# Side-chain replacements in a nanobody designed against methionine–tRNA ligase

The target was methionine–tRNA ligase, possibly a single domain of the enzyme.

Target sequence: MITYDDFKKLELRVAVIKEASFHPDADKLYVLKIDSGGTEKQLVAGIRQHYLPEELIGKQIIIIDNLEPKAVRGIMSNGMLLAASDEDGLSLICPDKPRKPGSTVK

Starting nanobody, numbered sequentially rather than by an antibody scheme: QVQLQESGGGLVQPGGSLRLSCAASGRISGLDDMGWFRQAPGKGREFVASIDWVVGDTDYTDSVKGRFTISRDNAKNTMYLQMNNLKPEDTATYYCARFDNPYGGTEPSDVKHWGQGTQVTVSS

Folding the sequences together gives this model.
Amino acid sequence: MITYDDFKKLELRVAVIKEASFHPDADKLYVLKIDSGGTEKQLVAGIRQHYLPEELIGKQIIIIDNLEPKAVRGIMSNGMLLAASDEDGLSLICPDKPRKPGSTVK
Amino acid sequence: QVQLQESGGGLVQPGGSLRLSCAASGRISGLDDMGWFRQAPGKGREFVASIDWVVGDTDYTDSVKGRFTISRDNAKNTMYLQMNNLKPEDTATYYCARFDNPYGGTEPSDVKHWGQGTQVTVSS
């Protein structure tokens, strides 16, 4: 069980995907460029087998904006997107209605 | 604790097939990936294949694409590696691995738990 203080450590934000390219060294990874409120960031995300690049461009998503940066298969990831998955597929977590990039999520 | 136990290794002629199994005890998180590494004598452990435990997405090293198939059975808490058209260079100890990395790691340093290994020898 976690506390509200634990939850408050997460900086969850709306972001917009600007670019999507395949990770050169991994079959299930995208390299994404996202706008999280006037700042461009790069994410590495395991959604490649569920989305075509054209489905992603312009899409709003939810990210953890303050995750410790990590090199993933040699490419830096500066945050993490949220997705829901089950044995039948994967779906990105998105705002139900459009919101400004960088909008706070709670 | 998660414990991993491999089985299915053996001696096979070139062109033959083997199916490896990895039975996991304990809970595998939906945030974890599972996979196979292999180690030839005198070499480091190298990535072979990985699978996302929930959705089933897979990744393979280039030298095994089209010949090896990774799969899992969530109900049996078991991962498999079907190895077809085996070659002498596939000779190695094969290790089951659980990653502590949501991105599908391929480095030994991304592995949280290793199995004990099972020997695969491809020789005529």

All structures and binding changes reported here were computed by a structure prediction model, and none was measured.

## 1. S50L and V55I

Compared with the starting design, the first reference, the variant carrying S50L and V55I showed essentially no change in predicted affinity. In the binder's CDR2, Leu50 packed against target Lys28, which serine had only grazed. Ile55 kept valine's contact with target His50 but exchanged Gly89 for Ser85. The extra hydrophobic bulk brought no evident net benefit, and neither replacement was kept.

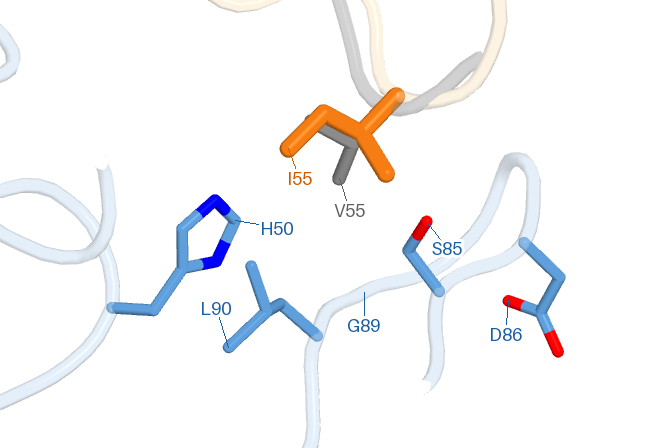
V55I near target His50, Ser85 and Gly89, with the old side chain in gray, the new one in orange and target residues in blue. Dashes in these pictures mark polar contacts in a single prediction; the text counts only contacts that most of the models share.

## 2. T58E, G105Y and T106D

Together, T58E, G105Y and T106D raised predicted affinity. In CDR3, Tyr105 lay against target Arg73, where glycine had made no steady contact. Asp106 traded threonine's contact with Arg73 for a salt bridge to target Lys70. In CDR2, position 58 kept its backbone hydrogen bond to target Gln49. An aromatic ring and a carboxylate plausibly suited these basic target residues, although their contributions were not separated. This variant became the reference.

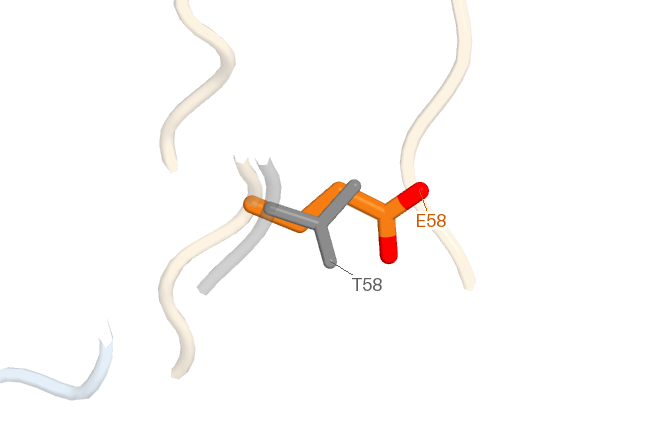
T58E, with no target residue near enough to be drawn.

## 3. E58T and Y103L

By the model's reckoning, the E58T and Y103L variant bound more strongly than the reference. In CDR3, Tyr103 had contacted target Lys70, Val72 and Ser77 and hydrogen-bonded to the Gly79 backbone. Leu103 instead settled against target Leu67 and Met80, a nonpolar surface that may suit an aliphatic side chain. The restored Thr58 lacked the bond to Gln49, while binder Tyr105 reached target Lys28 and framework Lys65 bonded to the backbone of target Asp25. Both replacements were carried forward.

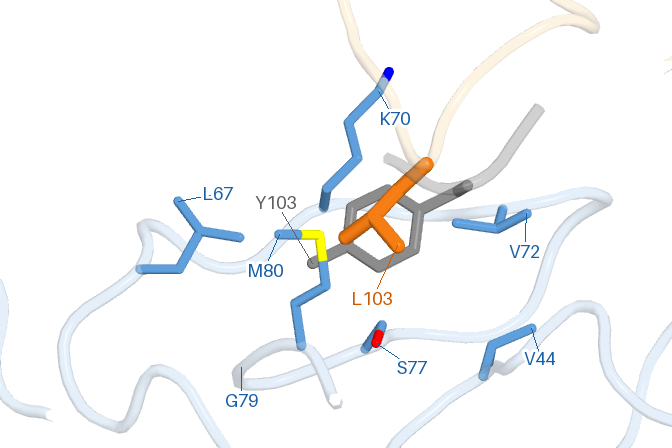
Y103L among target Leu67, Lys70, Val72, Gly79 and Met80.

## 4. G30S, L31R and E107D

Relative to the reference, the binder carrying G30S, L31R and E107D gained predicted affinity. CDR1 positions 30 and 31 had no steady target contact before or after. In CDR3, Asp107 formed a salt bridge with target Lys70 that glutamate had not made, perhaps because the shorter chain placed its charge better. Binder Leu103 also gained target Val72, and Tyr105 gained target Leu29. The bridge was the most direct explanation, but indirect CDR1 effects could not be excluded. All three replacements entered the reference.

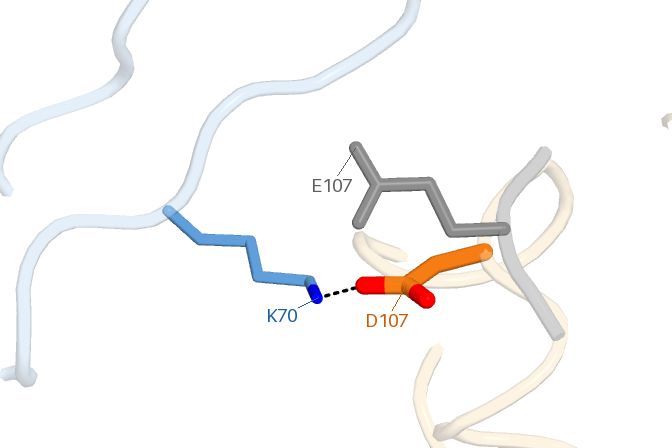
E107D beside target Lys70.

## 5. D59E and D110A

The D59E and D110A pair severely compromised predicted affinity. In CDR2, Glu59 preserved aspartate's salt bridge to target Arg73 and added hydrogen bonds to the target backbone, but brought its negative charge near target Asp27. In CDR3, Ala110 gave up a salt bridge to Lys70. The framework hydrogen bonds from Tyr60 to target Arg73 and from Lys65 to target Asp25 also disappeared. Repulsion, the missing bridge or both could have been responsible. The reference was retained.

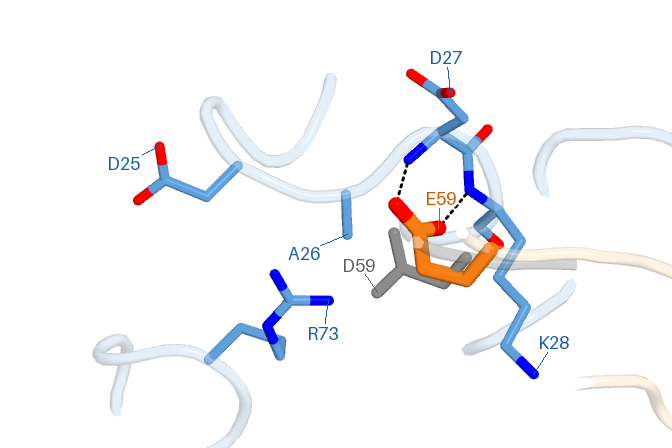
D59E near target Ala26, Asp27, Lys28 and Arg73.

## 6. S50A and Y105S

The model rated the S50A and Y105S variant a weaker binder than the reference. Ala50 gave up only a marginal contact with target Lys28. Tyr105, however, had spanned target Lys28, Leu29, Val72 and Arg73, whereas serine merely brushed Arg73. The binder shifted and lost the Tyr60 and Lys65 hydrogen bonds. Removal of the ring's broad packing surface was the likelier cause, and the variant was discarded.

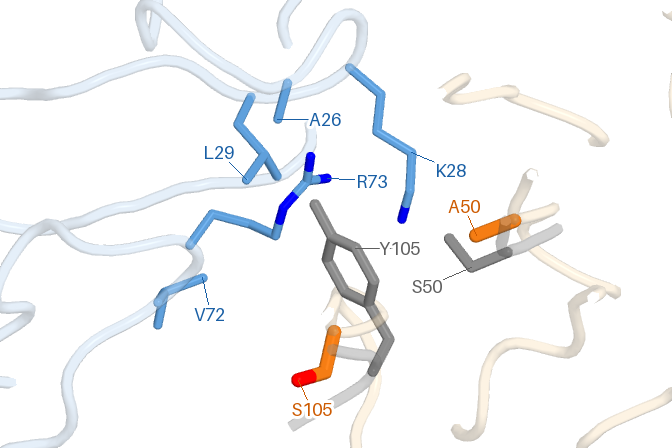
Y105S and S50A, with target Lys28, Leu29, Val72 and Arg73.

## 7. D57F, Y105V and D110S

Against the reference, the variant with D57F, Y105V and D110S showed a large loss of predicted affinity. It had no reliable modelled pose, so only the former contacts could be interpreted. In CDR2, Asp57 had packed against target Lys28, Gln49 and His50 and hydrogen-bonded to His50, a bond that a phenylalanine side chain cannot make. The Tyr105 ring and the Asp110 charge were removed simultaneously. None of the replacements was kept.

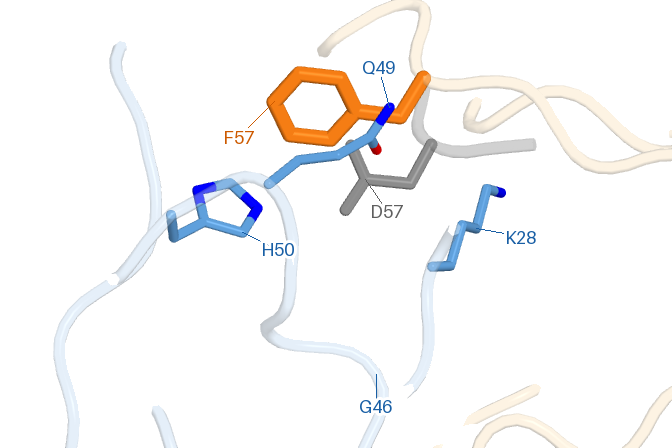
D57F near target Lys28, Gln49 and His50.

## 8. V54Q, L103K and D106R

Combining V54Q, L103K and D106R sharply reduced predicted affinity and left the binder's placement uncertain. In the reference, CDR2 Val54 touched target Asp86, Leu103 rested on target Val72 and Met80, and Asp106 hydrogen-bonded to the backbone of target Arg73. Lysine would put a charge on a nonpolar patch, and arginine a like charge beside Arg73. Either might have disrupted the interface, and the reference stood.

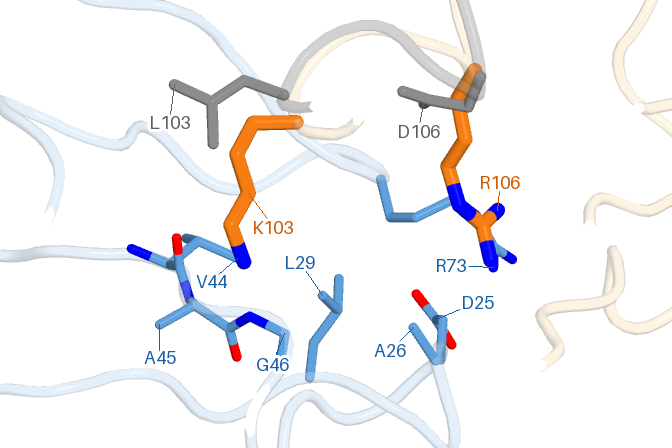
L103K and D106R, with the variant laid onto the earlier design's pose near target Leu29, Val44 and Arg73.

## 9. L103I, D106I and D107E

In the model, the L103I, D106I and D107E variant was a far weaker binder than the reference. Ile103 left target Val72 and Met80 and only skimmed Leu29, Ala45 and Gly46. Ile106 lost the hydrogen bond to target Arg73. Glu107 lost the Lys70 salt bridge, consistent with glutamate's earlier lack of contact there. Side-chain shape and length therefore seemed to matter even where polarity or charge was conserved. The variant was not adopted.

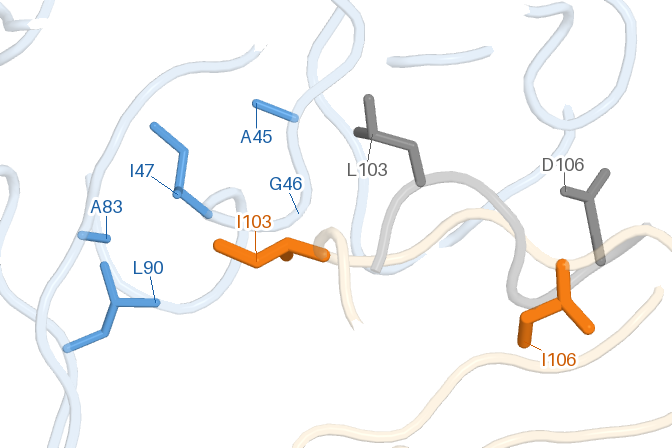
L103I and D106I, with the old binder laid onto the new pose near target Ala45, Gly46 and Ile47.

## 10. L103K, D106S and D110A

Compared with the reference, the binder carrying L103K, D106S and D110A had much lower predicted affinity and could not be placed with confidence. Lysine again replaced the leucine on target Val72 and Met80, while the aspartates that had engaged target Arg73 and Lys70 became neutral. Poorer hydrophobic and electrostatic matching together probably accounted for the loss. The reference was unchanged.

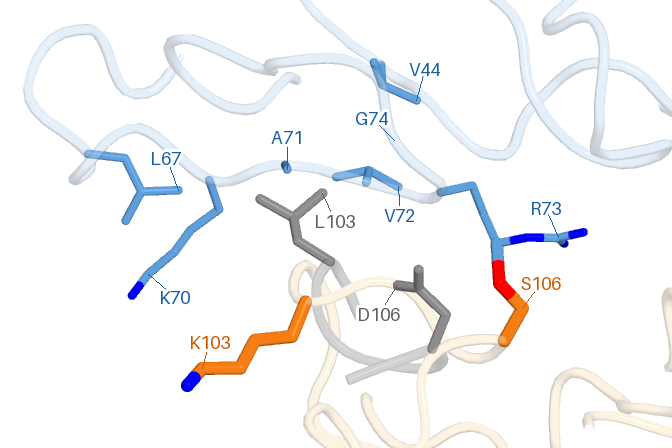
L103K and D106S near target Leu67, Lys70, Val72 and Arg73.

## 11. T58Y and Y105R

The T58Y and Y105R replacements greatly weakened predicted binding. Thr58 had only grazed target Lys28, and Tyr58 recovered the backbone hydrogen bond to target Gln49. Arg105, however, held none of tyrosine's contacts, and the Tyr60 and Lys65 hydrogen bonds were lost. A positive side chain was probably ill suited to a site flanked by target Lys28 and Arg73. Neither replacement was retained.

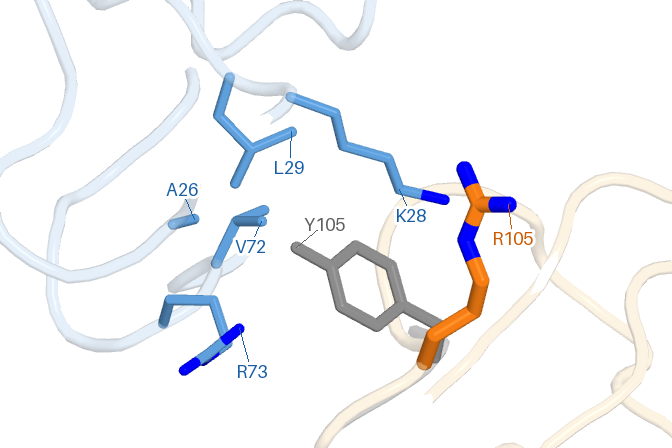
Y105R with target Lys28, Leu29, Val72 and Arg73.

## 12. N101Y, G104S and Y105V

By the model's estimate, the N101Y, G104S and Y105V variant bound far more weakly than the reference. In CDR3, Tyr101 packed against target Lys70, Val72 and Met80, where asparagine had only brushed Lys70. Ser104, like glycine, touched the target lightly. Val105 kept just a trace of tyrosine's contact with Arg73, and the binder shifted. A ring at 101 apparently could not substitute for one at 105, and the variant was dropped.

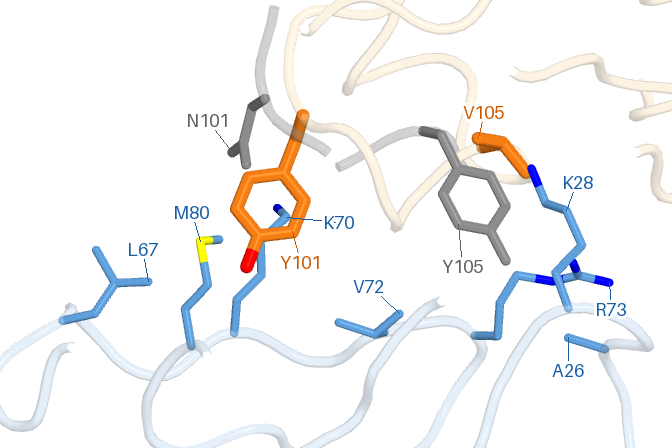
Y105V and N101Y near target Lys28, Lys70, Val72, Arg73 and Met80.

## 13. D57N, L103Y and G104N

Relative to the reference, the variant with D57N, L103Y and G104N showed a steep fall in predicted affinity. Asn57 kept the hydrogen bond to target His50 but lacked aspartate's charge near Lys28. Tyr103 contacted target Val72 and Met80, as leucine had. Asn104 packed against target Lys70, which glycine had scarcely reached, and binder Asp107 lost its salt bridge to that lysine. Asn104 may have displaced it, though the remaining contacts changed little for so large an effect. The reference was kept.

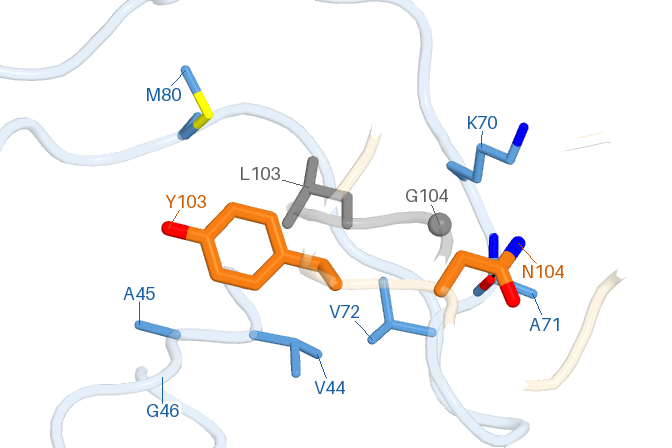
L103Y and G104N near target Lys70, Val72 and Met80.

## 14. V55I and L103V

Pairing V55I with L103V strongly compromised predicted affinity. Ile55 added target Leu90 to valine's contacts with His50 and Gly89. The shorter Val103 retained target Val72 but no longer reached Met80, while binder Tyr105 lost target Arg73 and the Tyr60 and Lys65 hydrogen bonds disappeared. Because V55I had been tolerated in variant 1, albeit in another background, L103V was the likelier cause. Neither was carried forward.

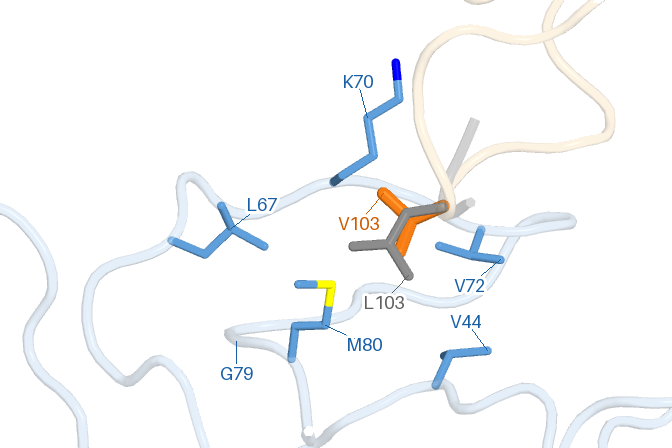
L103V near target Leu67, Val72 and Met80.

## 15. L103Y, G104S and Y105I

The model judged the L103Y, G104S and Y105I variant a much weaker binder than the reference. Tyr103 kept target Met80 but lost Val72, and Ser104 moved into closer contact with target Lys70. Ile105 reached target Lys28 and Arg73 but not Leu29 or Val72, suggesting that hydrophobicity alone did not reproduce the ring's coverage. The Tyr60 and Lys65 hydrogen bonds were again absent, and the variant was set aside.

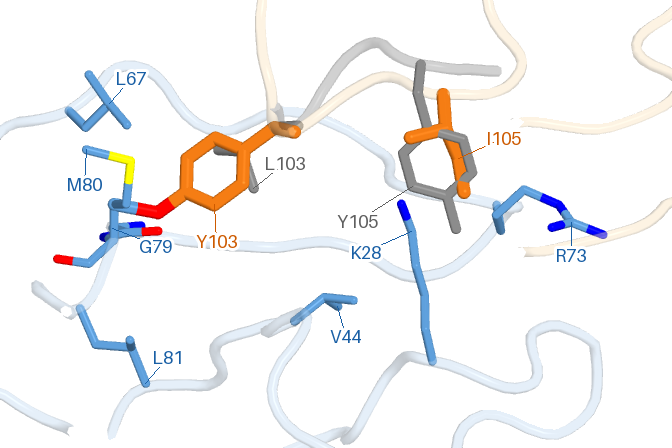
L103Y and Y105I near target Lys28, Leu67, Arg73 and Met80.

## 16. D57Y and D107R

Against the reference, the binder carrying D57Y and D107R showed a large drop in predicted affinity, with no dependable pose. Tyrosine replaced the compact aspartate that had hydrogen-bonded to target His50, and arginine reversed the charge that had paired with target Lys70. Crowding and repulsion were both plausible causes. The reference was retained.

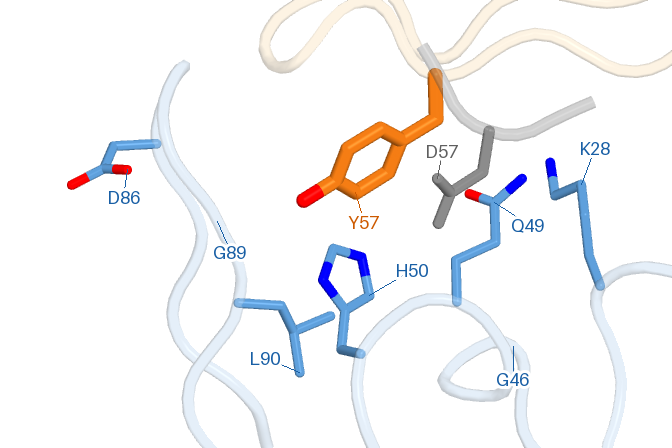
D57Y near target Lys28, Gln49 and His50.

## Final design and interface preferences

Variant 4 was the best design and was predicted to bind far more strongly than the starting nanobody. It carried G30S, L31R, Y103L, G105Y, T106D and E107D.

Final sequence: QVQLQESGGGLVQPGGSLRLSCAASGRISSRDDMGWFRQAPGKGREFVASIDWVVGDTDYTDSVKGRFTISRDNAKNTMYLQMNNLKPEDTATYYCARFDNPLGYDDPSDVKHWGQGTQVTVSS

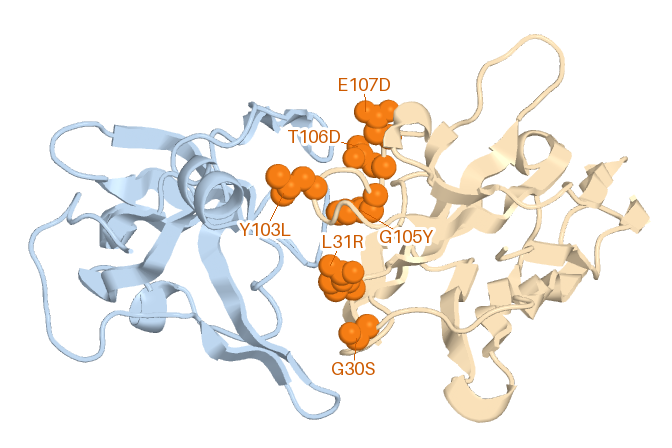
The final complex, with the target in pale blue, the binder in pale orange and side chains that differ from the start as orange spheres.

Every variant combined replacements, so preferences at single positions remain inferences. In CDR3, the predictions favored leucine at 103 on target Val72 and Met80, and tyrosine at 105 across target Lys28, Leu29, Val72 and Arg73. They also favored aspartates facing the target's basic residues, at 106 for Arg73 and at 107 and 110 for Lys70.

In CDR2, the favored design kept Asp57 bonded to target His50 and Asp59 paired with Arg73, with valines at 54 and 55 against target Asp86, His50 and Gly89. Its framework hydrogen bonds from Tyr60 and Lys65 were missing in most variants that had a reliable pose and weaker predicted binding.

The predictions disfavored variants with positive charge at 103 or 105–107, a β-branched residue at 103, a non-aromatic residue at 105, or no acid at 110. Variants that enlarged Gly104, lengthened the acid at 59 or 107, or put an aromatic ring at 57 also fared poorly. Overall, the predictions favored closely fitted leucine and tyrosine side chains surrounded by short acidic ones.